The binder covered a surface where the edge of a β-strand ran beside an N-terminal helix, with a C-terminal helix and a small hydrophobic patch nearby. This surface belonged to a bacterial polymerase nucleotidyl transferase domain-containing protein, and the binder was a nanobody of 126 residues. Every structure and outcome below was computed, and none was measured.

Target sequence: MAEKLLVDIERSVRELCAERGIPVESVRFFGSRVLGMAQEESDVDIVLVSPAFEGKDIFQRTGMAKGIHRALVKRFKVPFDIVFCSVSDWLHGSSPLLQEIRRVA

Starting nanobody: EVQLQASGGGLVQAGGSLRLSCAASGRTSRILISAWFRQAPGKEREFVTAILRSSGRTSYTDSVKGRFTISRDNAKNTVYLEMNSLKPEDTAVYYCATSVFYSTTDYRTPNFYDYWGQGTQVTVSS

Here is the predicted structure of the unmutated complex.
């Protein structure tokens, strides 16, 4: 696992969020690539935690983050999977997807 | 889920040494990072050190560099903190914590971690 790649990705995520007015509480990596067990085609798996996602559904959050996924794929040339969480979702583990990530990860 | 058991604390004179252990059980295969935090009376819980499970890369708070060493034994699902040249200001309850997530900037923050041990008291007398 190359720590420099993750630093560059996190920096890009924070910059893309800043361009869209999305404050970033944290950028969290998980899954097989971070564990050093990835095959070449595996996604870079990210949870983006923002207070701006509070009270918003998945469609609203995706709309707020429009273009971030495309910009990351263009810059880093690898597939990404990005989960959008509010601070409340993160702290309470209330997101079904977050619960699934923790259960199987 | 993951359960953590911290042990190895005690009373030691200044200049002495202690070795803390943090044994993980449960669904441990996805742990990415383990850390030690400490909390002195009347203070907030503060970052001490962390280790990445796969690479073994470490980070230390400045006040413990050169004195404390974190290590891991992945086969035993155990993380260690070797504390040398102990000072009275190291007196605190020491907590281990783990996460199945990693962040390059937030791993020093307690709220980053999913699972916590109950803590072990370290008391350093002069």

Numbering ran sequentially along each chain, without an antibody scheme. At the start, the binder's CDR3 made most of the contacts: F101 lay among largely hydrophobic target side chains, Y102 paired its backbone with target F29, and T104 and T105 hydrogen-bonded to target E10. CDR1 reached the target's C-terminus and the V34–L35 patch. Each mutant carried one or two swaps in the binder and was compared with the running best, initially this design.

When D106E was introduced in CDR3, the predicted verdict for binding was a large improvement. The aspartate had only grazed target R14 and E25 to V27. The glutamate hydrogen-bonded to target S26 and formed a salt bridge with R28, while binder S54 gained contact with target L35. An extra methylene probably brought the same charge within reach of partners. The swap was carried forward.

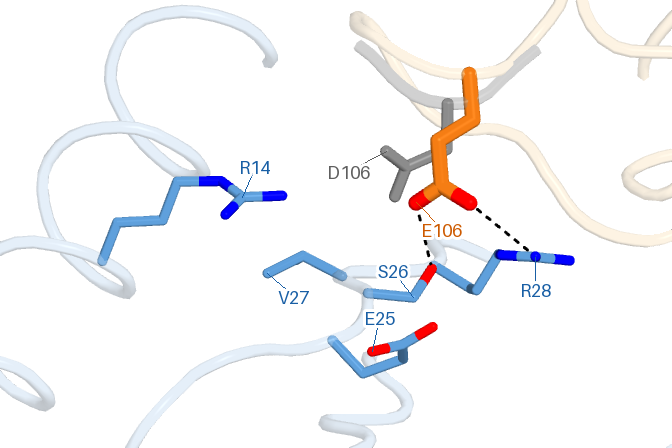
D106E near target R14, S26 and R28, with the old side chain gray, the new one orange and target residues blue. Throughout, dashed lines are the polar contacts of just the one model drawn; the text counts only contacts that most of the models share.

T104V weakened predicted binding and was dropped. Valine kept the CDR3 threonine's contacts with target L6 and V7 and its backbone hydrogen bond to E10, but could not make the side-chain bond to E10. Since the two residues are nearly the same shape, the missing hydroxyl was the likely cause.

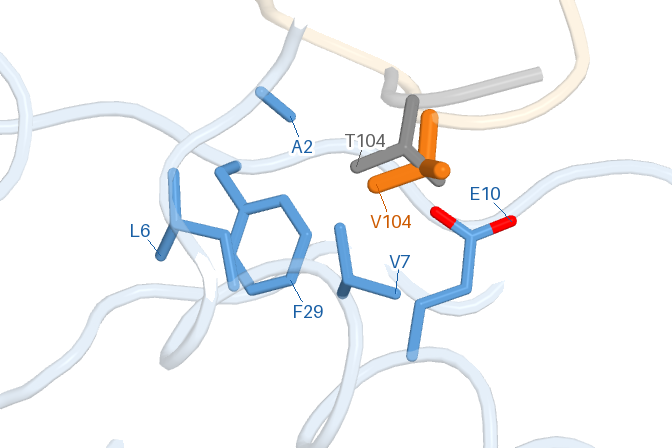
T104V beside target L6, V7 and E10.

The next mutant combined L52V and F101G; its predicted affinity fell far below the running best. No reliable binding pose emerged, and it was discarded. L52 in CDR2 had touched target M1, while F101 had nestled among target R28, F30, V47, W90, I101 and R102. Removing so well surrounded a ring was the more plausible cause, although neither swap was tested alone.

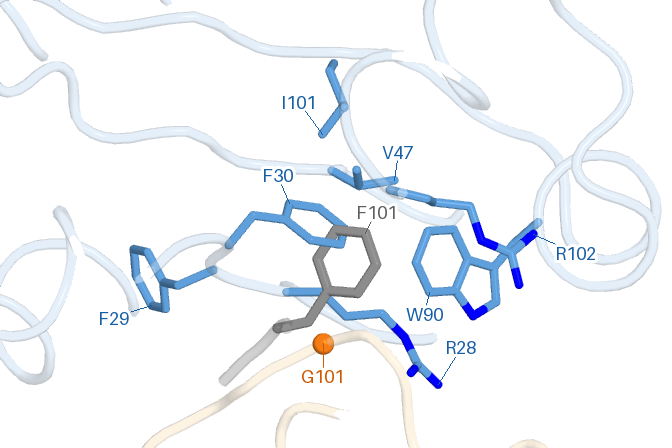
F101G with target R28, F30, V47, W90, I101 and R102.

Y102E, when placed in the running best, shifted predicted binding very unfavorably and was rejected. The tyrosine had lain against target M1, A2 and L6, with its backbone bonded to F29. With glutamate, the complex could not be modelled with confidence. A charged group was probably a poor substitute for a ring against this largely nonpolar part of the target.

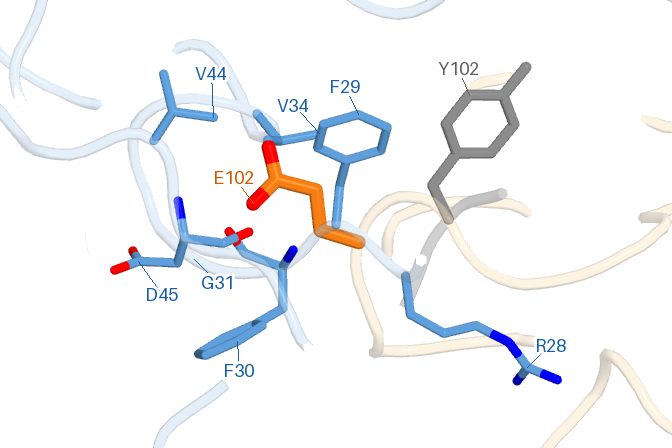
Y102E, laid onto the earlier design's pose, near target R28, F29, F30 and V34.

I51K in CDR2 was predicted to be affinity-enhancing, and it joined the running best. Neither isoleucine nor lysine touched the target consistently. Elsewhere, binder Y102 gained contact with target E3, and binder L52 and R57 lost theirs with M1. These small shifts did not explain the gain.

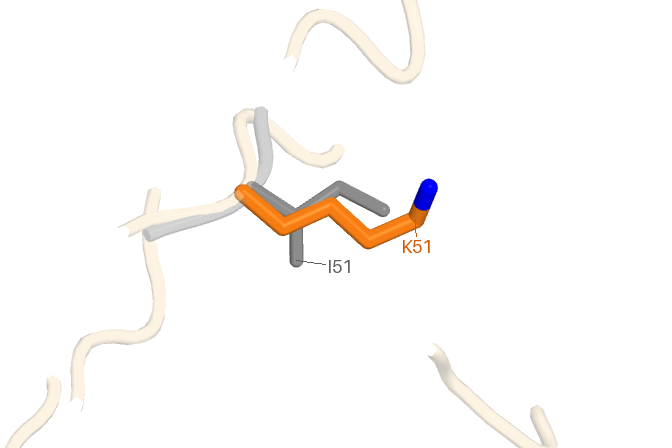
I51K, with no target residue close enough to be drawn.

With L32I introduced in CDR1, the computed verdict for binding was essentially no change. Isoleucine covered target V34 and L35 as leucine had and also reached F30, while binder R30 gained contact with target R103. The patch seemed to accept either branched hydrocarbon, and the added contacts brought no clear benefit. Leucine stayed.

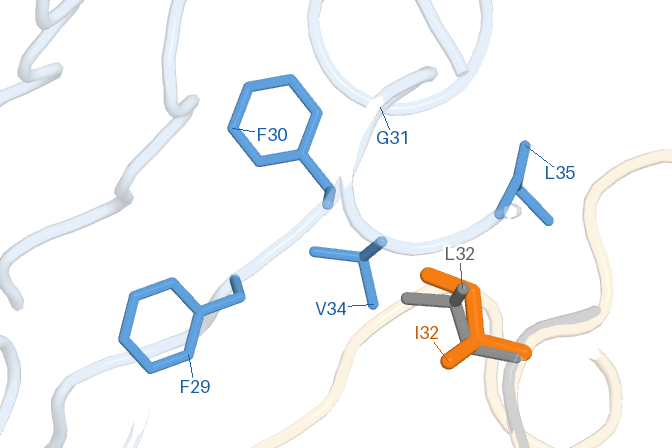
L32I beside target F30, V34 and L35.

V100T and N111R together improved predicted binding, and both CDR3 swaps were kept. Position 100 only skirted the target, with either side chain. N111 had brushed target R28, whereas R111 formed a salt bridge with E25; meanwhile, binder E106 lost its bridge to R28. The new charge pair offered a reasonable explanation, but the credit could not be divided between the swaps.

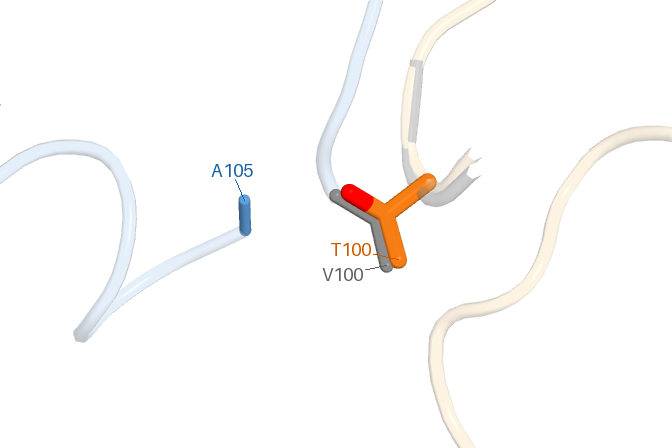
V100T near target A105.

The following mutant carried R30W in CDR1; its modelled affinity dropped far below the running best, which stayed as it was. The arginine had hydrogen-bonded to the backbone of target R103 and V104. Tryptophan still touched V104 and A105 and added G31 and L35, but those bonds vanished, as did the one from binder E106 to the backbone of target V27. Exposed carbonyls at a helix end suit a positive hydrogen-bond donor, and broader nonpolar contact apparently could not compensate.

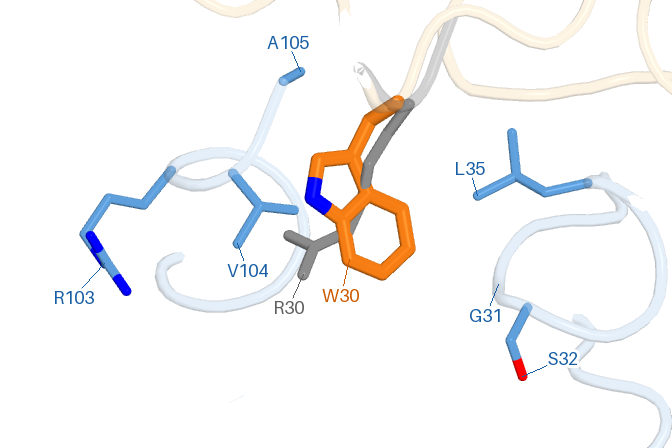
R30W among target G31, L35, R103, V104 and A105.

S54D, placed in CDR2 of the running best, moved predicted binding sharply in the unfavorable direction and was set aside. Serine had hydrogen-bonded to the backbone of target V34 and rested against L35. Aspartate made only glancing contacts there. A carboxylate cannot normally donate a hydrogen bond to a backbone carbonyl, so a small, neutral hydroxyl probably suited this spot better.

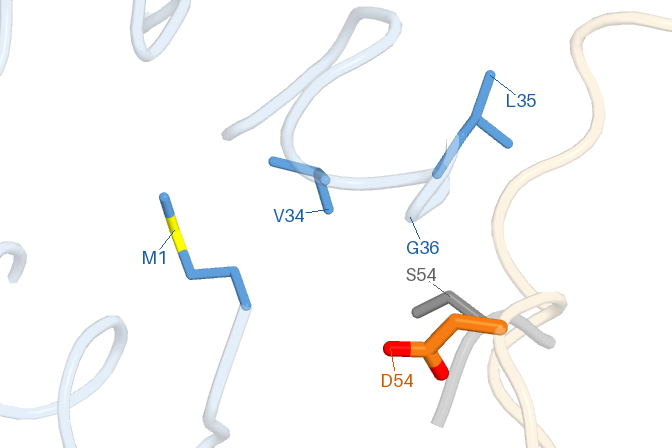
S54D near target M1, V34, L35 and G36.

F112S in CDR3 was computed to be affinity-reducing and was not kept. Phenylalanine had lain against target R28 and bonded to it through its own backbone. Serine made a hydrogen bond to R28 but lost the packing. The link from binder S103 to target E10 and that from binder E106 to target R14 also disappeared, suggesting that the ring helped position the loop.

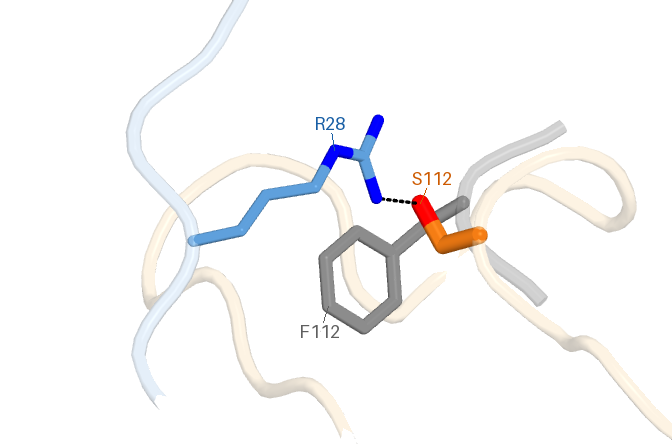
F112S beside target R28.

When F112K was introduced instead, the predicted verdict was severe impairment. The mutant had no dependable pose and was abandoned. Lysine removed the ring and would have put a positive charge beside target R28, which may explain why it fared worse than serine.

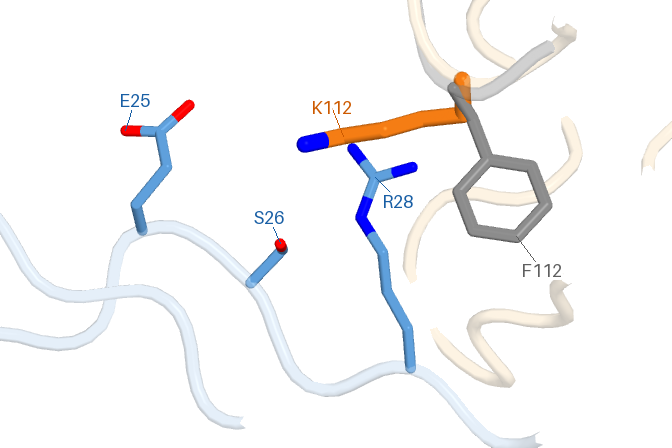
F112K near target E25, S26 and R28.

S29Y with T104S greatly weakened predicted binding, and neither was retained. In CDR1, S29 had just reached target L35, and tyrosine found no lasting contact. S104 kept the hydrogen bonds to target E10 but lost contact with L6 and V7. Binder S54 also let go of target V34, and binder Y102 of target E3. Alongside the valine result, this suggested that threonine's methyl and hydroxyl were both useful, though S29Y could have contributed to the loss.

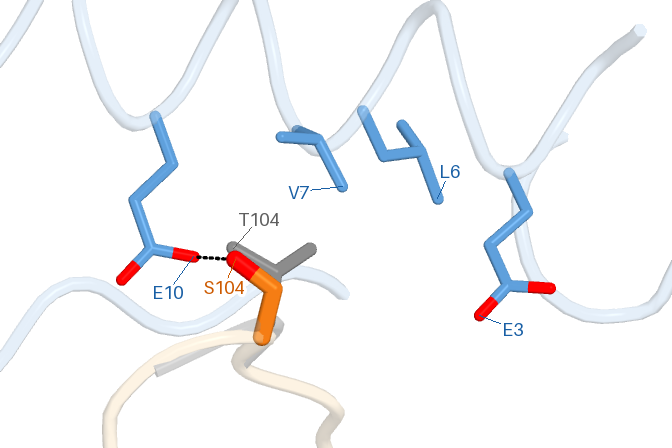
T104S with target E3, L6, V7 and E10.

Another mutant paired S54R with E106I; its predicted affinity was far lower than that of the running best, so it was dropped. R54 traded serine's contacts with target V34 and L35 for the backbone of R33 and for G36. By this stage E106, despite lying near the like charge of target E10, had formed a salt bridge with R14 and hydrogen bonds to S26 and the V27 backbone. Isoleucine merely touched S26. Binder S103, R111 and F112 lost polar links too. Either swap could have been responsible.

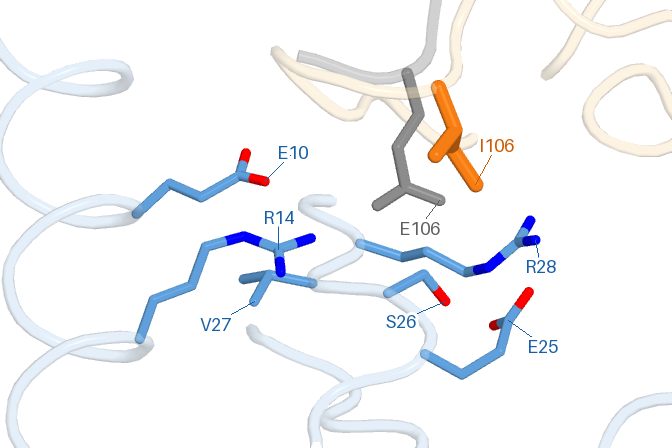
E106I among target E10, R14, S26 and V27.

F112M, when placed in the running best, shifted predicted binding unfavorably, and phenylalanine remained. Methionine hardly reached target R28, and binder E106 exchanged its links to target R14 and V27 for a bridge to R28. With serine, lysine and methionine all falling short, hydrophobicity alone seemed insufficient. A flat aromatic face probably suited the arginine best.

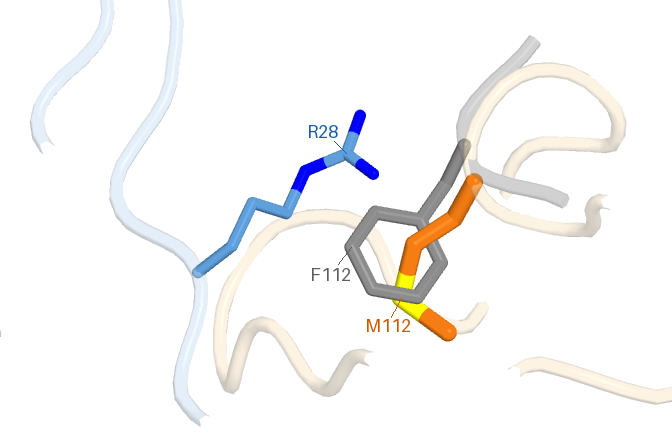
F112M beside target R28.

S103E was predicted to be strongly affinity-reducing and was rejected. This CDR3 serine had linked target E10 and the backbone of V27 through hydrogen bonds. No trustworthy pose was found with glutamate, which was probably too large for the space and repelled by E10.

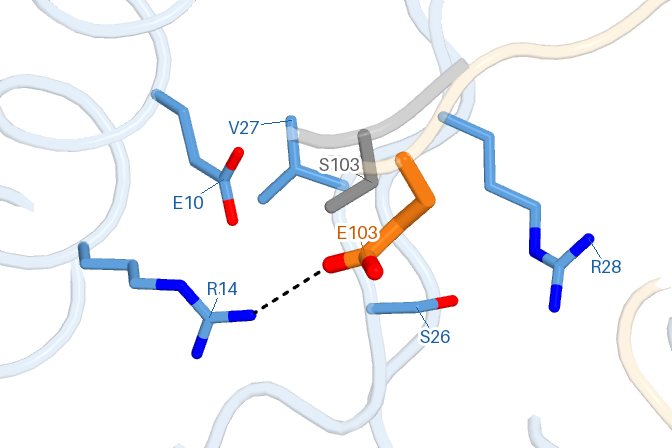
S103E near target E10, R14, V27 and R28.

With D114E introduced in CDR3, the modelled verdict for binding was a large impairment, and aspartate stayed. In the running best, D114 had formed a salt bridge with target R28. Glutamate held no stable contact, and binder E106 turned toward R28, leaving target R14 and V27. The same lengthening that had helped at position 106 apparently misplaced the charge here.

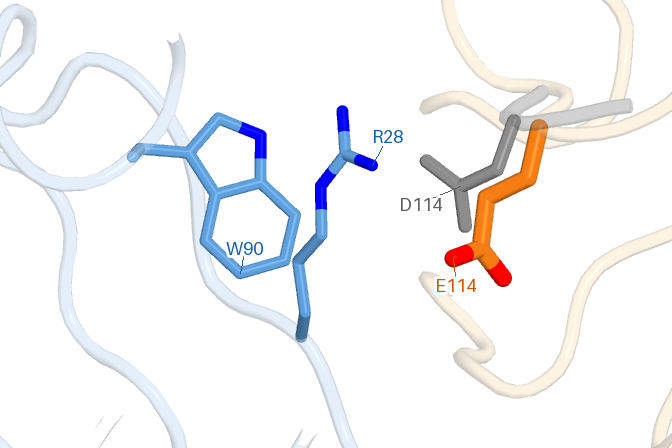
D114E near target R28 and W90.

R111K had no appreciable effect on predicted binding, so arginine was retained. Lysine preserved the salt bridge with target E25, suggesting that either long, positive side chain could serve.

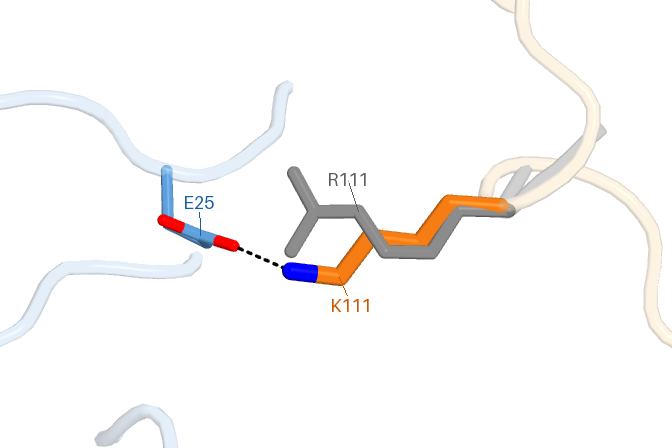
R111K beside target E25.

The best design overall carried I51K, V100T, D106E and N111R. It was predicted to bind far better than the starting nanobody, and its interface was modelled with confidence.

Final nanobody: EVQLQASGGGLVQAGGSLRLSCAASGRTSRILISAWFRQAPGKEREFVTAKLRSSGRTSYTDSVKGRFTISRDNAKNTVYLEMNSLKPEDTAVYYCATSTFYSTTEYRTPRFYDYWGQGTQVTVSS

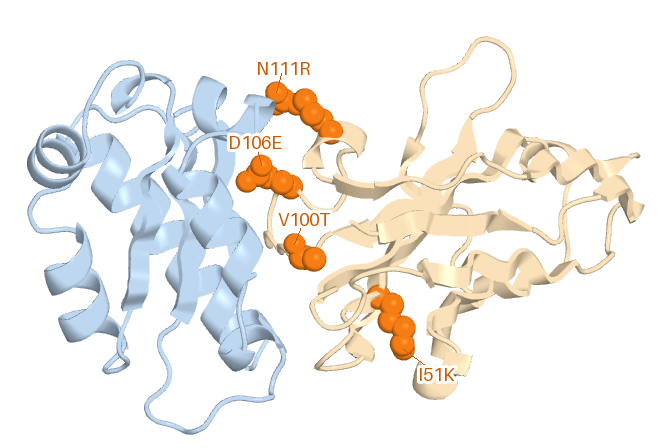
The whole final complex, with the target pale blue, the binder pale orange and the side chains that differ from the start as orange spheres.

For this target, the predictions favored an interface carried mainly by the binder's CDR3. Its aromatic residues lay at 101, against target F30, W90 and I101; at 102, against L6; and at 112, against R28. Small hydroxyl residues served target E10: serine at binder position 103 and threonine at 104, whose methyl could also meet the helix. Charges were favored at particular lengths, with glutamate at 106 for target R14 and the strand edge, aspartate at 114 for R28, and arginine or lysine at 111 for E25.

Outside CDR3, the predictions favored arginine at binder position 30 for the target's C-terminal backbone, leucine or isoleucine at 32 and serine at 54 for the V34–L35 patch, and lysine at 51 for reasons that remained unclear. They argued against removing the aromatic rings, placing acids at 54, 102 or 103, setting a positive charge at 112, or trading well-placed hydrogen bonds for nonpolar contact.